Variants of a minibinder against a GINS family protein

The target was a DNA replication complex GINS family protein from Methanomicrobiales.

Target sequence: MATDLLERLRQMLLDMHHSGRLSHIEPGLYDDARAYVEKLKTDYYGLTNPLESRAGSLLIEEIGSVTDTVHDIFSVRTRQILDLALQQMEGQYFDKEEARKMLPAERVMYEQVVDAIEVCREALVHGEEYAFGRSGAAAAPRVDEDDGIPEDPGSEVPATAAPRPISSPYALVHIRSNMESFMGVDGRTYALERGDIVTLPENNADVLCEHDIALNIRLNK

Starting binder sequence: SMTRADRVHLRLGELLQEFARGEITDDELVAGGERALSQLNREDAEFARPVFKRSVENAREAAAQ

Computed backbone of the complex, before any changes:
Amino acid sequence: MATDLLERLRQMLLDMHHSGRLSHIEPGLYDDARAYVEKLKTDYYGLTNPLESRAGSLLIEEIGSVTDTVHDIFSVRTRQILDLALQQMEGQYFDKEEARKMLPAERVMYEQVVDAIEVCREALVHGEEYAFGRSGAAAAPRVDEDDGIPEDPGSEVPATAAPRPISSPYALVHIRSNMESFMGVDGRTYALERGDIVTLPENNADVLCEHDIALNIRLNK
Amino acid sequence: SMTRADRVHLRLGELLQEFARGEITDDELVAGGERALSQLNREDAEFARPVFKRSVENAREAAAQ
């Protein structure tokens, strides 16, 4: 079992380098590797004199070998998945068989990368995103909304840390009309002008789009 | 070639042997061990430190006999 795992990992890594394509991977591979490393660590702790024995040295070497091989497998697969995301951005046909080879976490990463690329393409390639670049500074809320922690601004979450950026869905919109400042559902104050391209909480974006003040910039799917 | 973890493992073993032979003091053992452990990233150091600490206690007990 133990020796078989490291050999399996090494063979998988070799096959991945040779083929260059995403390979089938056992769903529990990473869990099995983690459990094996924990077993090796437990065996090491159980030795009478681990720092002064050949058995201890061999265990340290094997822990390192398994850990490094797993990291390499992850790195290779990540590169392959990013290549697939780029192929989709370039309009190439995405083979459903490649999707089946992805682990659940890898599938989430793939979809997030594709979505990020599409947002970037909408922003830069379509003219409304180009206008956003010229008006982009105005789309950023004023910093005075964060006046509660002045002594140590560097220790706070990034300066773009709106009170709730991860807890609320946001939408990318193009502002078509001048408008008065308002406080978004996220607690931030928005001062927007015609031509601005901004991310707003979805609820706020929906209201502005409903009143023809903004145009929602949709991602292709 | 030898990984950083391998080198630290060997160095900690050497320190324990030097202490057992009376070639270094208890303070030199502890200081040398902490210096070696500082070469490791946080995760590897957290793994190795308890083992070194236990080994130092065992070596102290053996020296007291």

All the structures and effects described here came from computation, and none was measured in an experiment.

The first variant carried p.Ala48Leu, in the binder's third helix, and it was predicted to bind much more tightly than the starting design. Alanine had made no steady contact with the target, whereas leucine reached the target's Tyr44. A longer nonpolar side chain can cover an aromatic ring that a methyl group leaves exposed, which probably explained the gain. The change was carried forward.

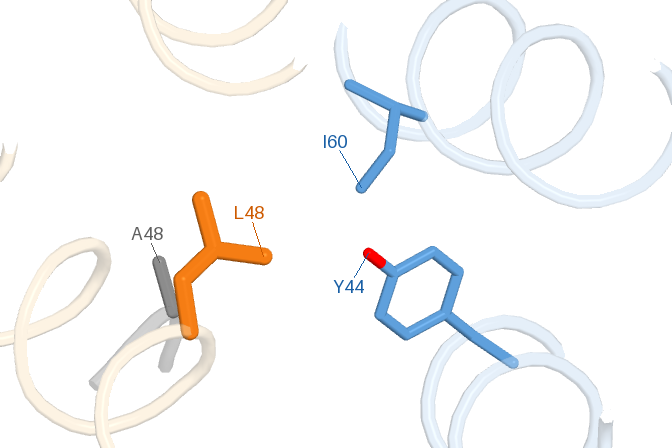
The change p.Ala48Leu, with the old side chain in gray, the new one in orange, and target residues Tyr44 and Ile60 in blue. Here and below, any dashes link polar atoms that lie close in one sampled model; the description keeps to bonds found in a majority of the models.

With p.Leu12Tyr, in the binder's first helix, predicted affinity decreased sharply from that of the best design so far. Leucine had rested against the target's Leu51, a nonpolar loop residue. The tyrosine variant could not be placed reliably on the target, so there were no new contacts to examine. Its larger, more polar side chain may have suited that spot poorly. Leucine stayed.

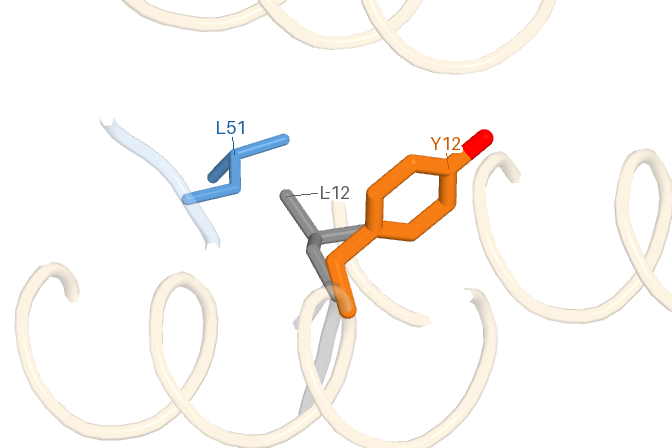
The change p.Leu12Tyr beside target Leu51, with the variant laid onto the earlier design's pose.

Next came p.Ser55Val, in the third helix, and predicted binding was greatly reduced. Serine had only grazed the target's Leu51, and valine packed against it, so the contacts did not explain the loss. One possibility was that valine, which branches right next to the backbone, sat awkwardly at this point in the helix. The change was dropped.

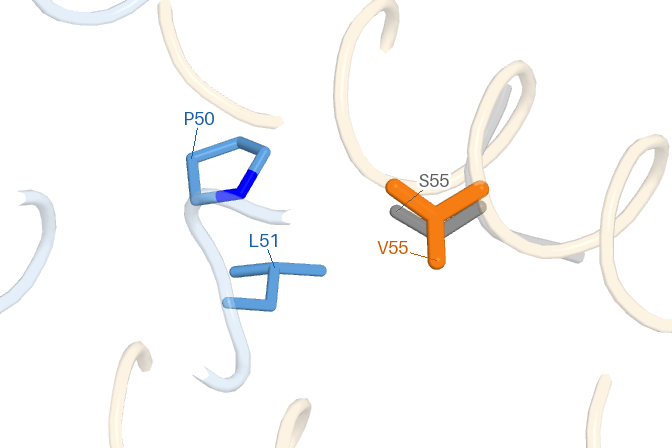
The change p.Ser55Val, with target residues Pro50 and Leu51.

The changes p.Ala5Ile and p.Asp6Met came together in the first helix, and predicted affinity increased. Alanine had scarcely reached the target's Ile60, and aspartate had only brushed its Ile60 and Glu61. Now isoleucine lay against Ile60, while methionine stretched across Ser57, Ile60 and Glu61 on that target helix.

Nearby, the binder's Thr3 settled against target Gly64. The binder's His9 gained contact with target Gly56 and a hydrogen bond to Ser57, giving up its bond to the backbone of Pro50. Better nonpolar coverage of the target helix was a plausible reason for the gain, although neither change could be credited alone. Both joined Leu48 in the best design so far.

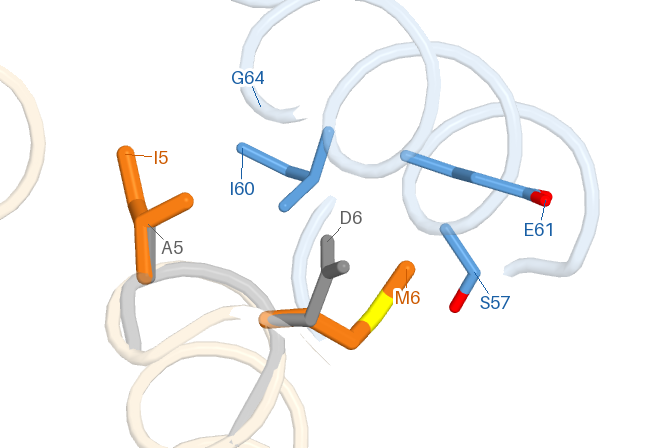
The changes p.Ala5Ile and p.Asp6Met near target Ser57, Ile60, Glu61 and Gly64, with the old binder laid onto the new pose.

A variant combining p.Thr3Ser, in a loop, with p.Leu16Ile, in the first helix, left predicted binding essentially unchanged. Threonine had sat against the target's Gly64, while serine made only glancing contact with its Asp68. Leucine had touched target Leu51 and Glu52, and isoleucine kept just Glu52. The lost contacts seemed dispensable, at least in this pairing. Neither change was kept.

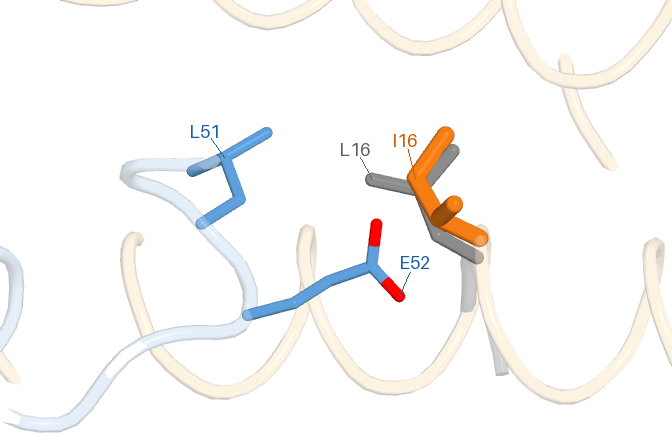
The change p.Leu16Ile, with target residues Leu51 and Glu52.

When p.Met6Glu was paired with p.Asn41Asp, predicted affinity stayed about the same. Glutamate still lay against the target's Ile60 and Glu61, but it lost Ser57 and brought a negative charge close to that of Glu61. The binder's His9 left target Gly56 and traded its hydrogen bond to Ser57 for one to the Pro50 backbone. Binder position 41, in a loop, had no steady contact either way. Perhaps glutamate's methylene groups replaced enough of methionine's packing to offset the repulsion. The best design so far stood.

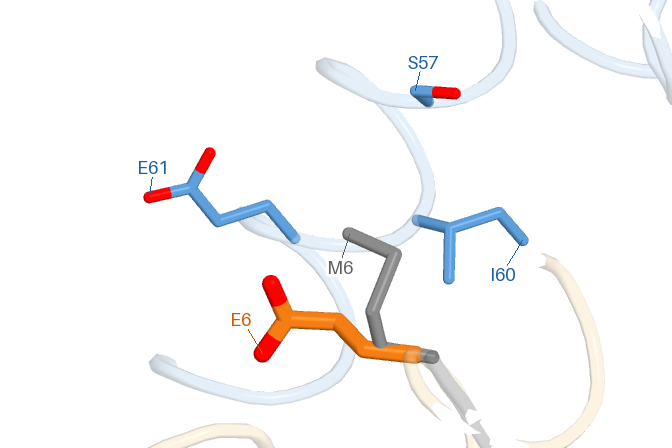
The change p.Met6Glu, with target residues Ser57, Ile60 and Glu61.

The variant with p.Ile5Trp and p.Leu16Tyr, both in the first helix, was predicted to bind more weakly. Tryptophan extended beyond the target's Ile60 to its Ile63 and Gly64. Tyrosine stayed against target Glu52 and added a hydrogen bond to it, but lost Leu51. Meanwhile, the binder's Phe47 came away from target Ile60, and the binder's Glu43 lost both a salt bridge to target Lys41 and an unfavorable approach to Glu38. The bulky rings may have disturbed the neighboring fit by more than their new contacts were worth. Both were set aside.

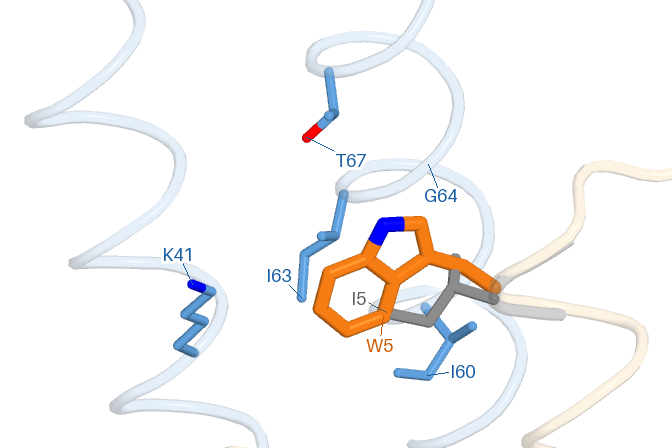
The change p.Ile5Trp near target Ile60, Ile63 and Gly64, with the old binder laid onto the new pose.

In the same helix, p.Leu12Lys together with p.Leu16Glu produced a large decrease in predicted affinity. Both leucines had leaned on the target's Leu51. Lysine still did, but glutamate lost that contact and only skimmed target Glu52. The binder's Met2 also replaced Thr3 against target Gly64. Charged groups beside a nonpolar side chain, and an acid near another acid, were likely liabilities, though their shares could not be separated. The leucines were retained.

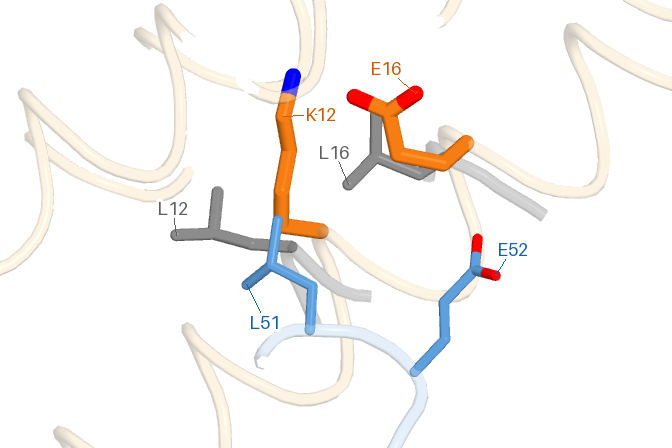
The changes p.Leu12Lys and p.Leu16Glu, with target residues Leu51 and Glu52.

After p.Arg42Glu, in the third helix, predicted binding was about the same. Neither arginine nor glutamate held a steady contact with the target, which was presumably why even a reversal of charge mattered so little. Arginine remained in place.

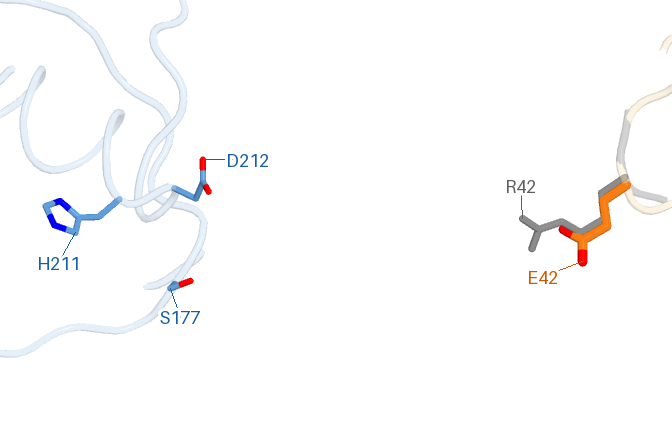
The change p.Arg42Glu, with target residues Ser177, His211 and Asp212.

The change p.Ser55Leu left predicted affinity roughly level with that of the best design so far. Leucine packed against the target's Leu51, which serine had hardly reached. The binder's Gln17 also met target Glu52, and the binder's Arg54 formed a hydrogen bond to the backbone of target Thr48. These additions brought no evident benefit, and serine stayed. Since leucine is larger than valine and more comfortable in a helix, the earlier loss with valine probably reflected shape more than size.

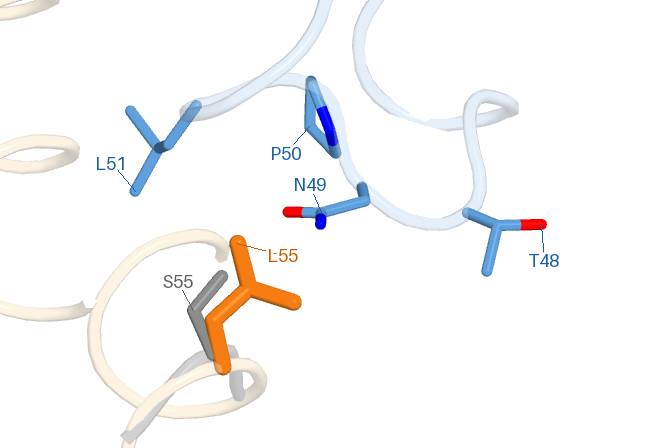
The change p.Ser55Leu, with target residues Thr48, Asn49, Pro50 and Leu51.

Then p.Met6Glu appeared alongside p.Ala63Lys, and predicted binding was effectively unchanged. As before, glutamate kept methionine's contacts with target Ile60 and Glu61, despite the like charge, and lost Ser57. The binder's His9 drew away from target Gly56 and Ser57 and bonded to the Pro50 backbone. Binder position 63, in the third helix, made no lasting contact with either side chain. Position 6 thus appeared not to require methionine, but neither change was adopted.

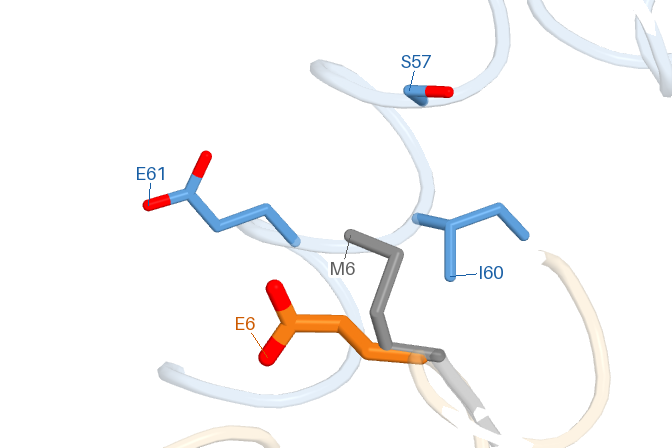
The change p.Met6Glu, shown beside target Ser57, Ile60 and Glu61.

A variant carrying p.Gln17His in the first helix and p.Phe47Gly in the third was predicted to bind far more weakly. Phenylalanine had nestled among the target's Lys41, Tyr44, Tyr45, Ile60 and Ile63, with a hydrogen bond from its backbone to Tyr45. Glycine kept only a faint touch on Tyr45, and histidine lost glutamine's slight contact with target Glu52. The binder's Met6 and His9 also lost some packing, and a new salt bridge from binder Asp44 to target Lys41 did not make up the difference. Removing the ring and putting flexible glycine in a helix seemed the likelier cause, although this variant did not isolate it. Neither change went forward.

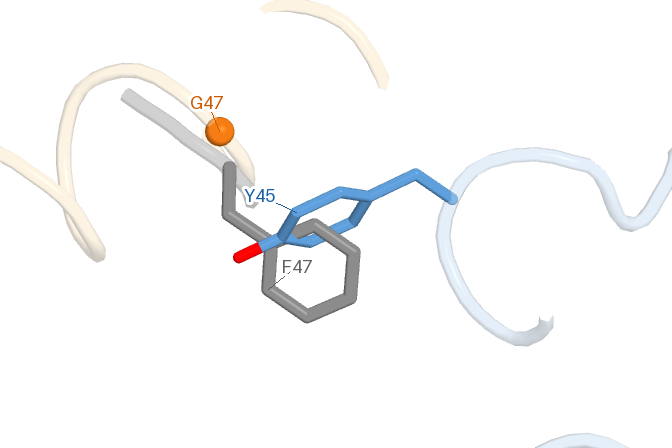
The change p.Phe47Gly near target Tyr45, with the old binder laid onto the new pose.

With p.Arg42Thr and p.Phe47Leu, both in the third helix, predicted binding was reduced. Leucine preserved the packing against target Lys41 and Tyr45 and the backbone hydrogen bond, but fell short of Tyr44, Ile60 and Ile63. Binder position 42 had no steady contact before or after, which suggested that the loss came from a smaller side chain failing to span the site. Both changes were discarded.

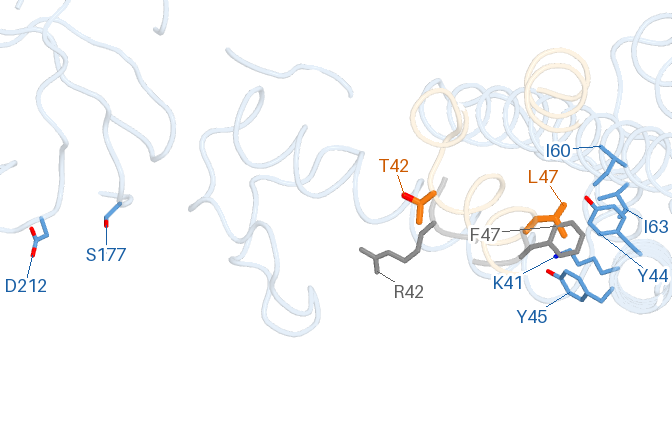
The changes p.Phe47Leu and p.Arg42Thr, with target residues including Lys41, Tyr44, Tyr45, Ile60 and Ile63.

For p.Arg42His combined with p.Phe47Trp, predicted affinity decreased. Histidine, like arginine, made no steady contact, and tryptophan kept all of phenylalanine's partners. The differences lay elsewhere: binder Thr3 left target Gly64, and binder Glu43 moved away from target Glu38 and lost its salt bridge to Lys41. The larger ring may have nudged the binder out of its earlier seating. The best design so far was retained.

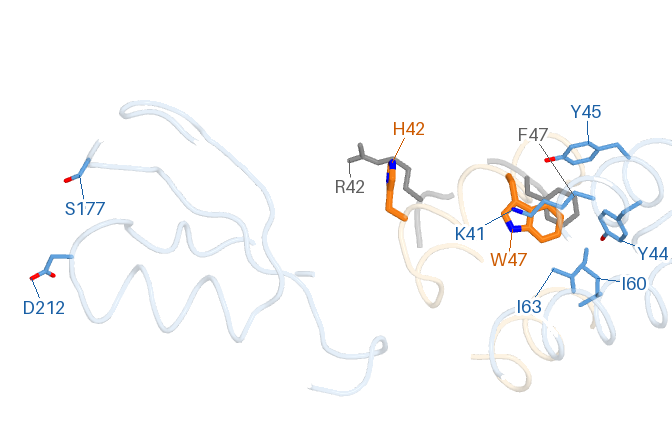
The changes p.Phe47Trp and p.Arg42His, with target residues including Lys41, Tyr44, Tyr45, Ile60 and Ile63.

The change p.His9Phe, in the first helix, strongly reduced predicted binding. Histidine had lain against the target's Tyr44, Leu51, Gly56, Ser57 and Ile60, with hydrogen bonds to Tyr44 and Ser57. Phenylalanine touched all of these and Pro50 as well, but its ring has no nitrogen to make those bonds. It probably covered the target's hydroxyl groups without giving them a partner. Histidine stayed.

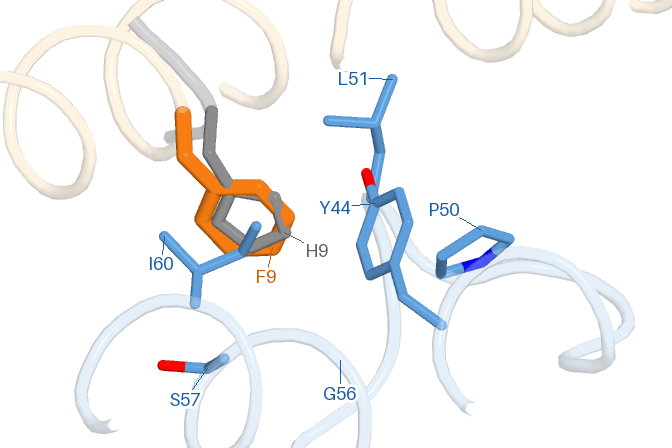
The change p.His9Phe, with target residues Tyr44, Pro50, Leu51, Gly56, Ser57 and Ile60.

With p.Ile5Leu, also in the first helix, predicted affinity held about steady. Leucine rested on the target's Ile60 just as isoleucine had, so either branched nonpolar side chain seemed to serve. The change was not taken up.

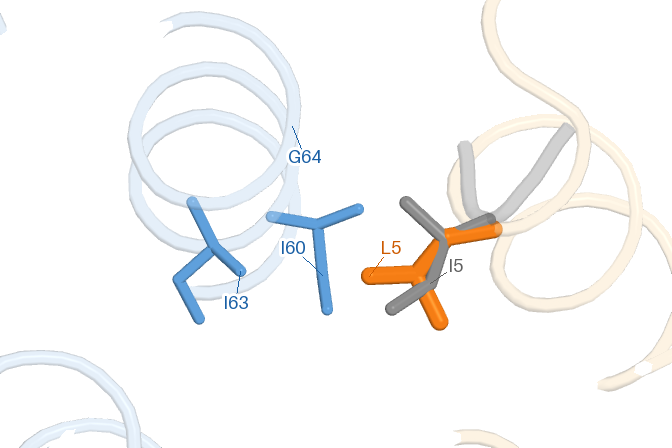
The change p.Ile5Leu, with target residues Ile60, Ile63 and Gly64.

The best design overall carried p.Ala5Ile, p.Asp6Met and p.Ala48Leu. It was predicted to bind much more tightly than the starting design, and its interface was modelled with confidence.

Its sequence: SMTRIMRVHLRLGELLQEFARGEITDDELVAGGERALSQLNREDAEFLRPVFKRSVENAREAAAQ

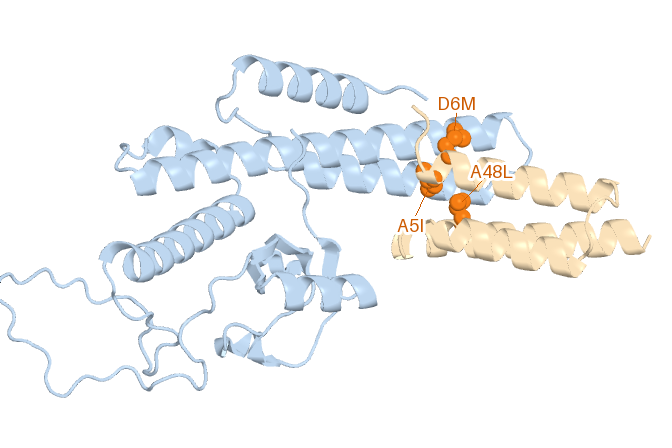
The whole final complex, with the target in pale blue, the binder in pale orange, and the side chains that differ from the start as orange spheres.

Taken together, the predictions favored a binder whose first and third helices covered the target's Tyr44, Tyr45, Leu51 and Ile60 with closely fitting, mostly nonpolar side chains. On the binder's third helix, that meant leucine at position 48 to reach target Tyr44, and phenylalanine at 47 to bridge the target's tyrosines and isoleucines. The binder's Val51 and Phe52 also lay against target Leu51, though they were never varied.

On the binder's first helix, the predictions favored histidine at position 9, where it combined packing with hydrogen bonds, and leucines at 12 and 16 beside target Leu51, with isoleucine tolerated at 16. Isoleucine or leucine suited position 5, and a long side chain, methionine or even glutamate, served at 6. Binder positions 41, 42 and 63 appeared to matter little.

The things to avoid were phenylalanine at binder position 9, tyrosine at 12 and valine at 55, along with paired charges at 12 and 16 and paired large rings at 5 and 16. Every variant that replaced the binder's Phe47, with a smaller or a larger residue, also had lower predicted affinity. Added contact alone was a poor guide, and it seemed to help only where the side chain's shape and polarity suited the site.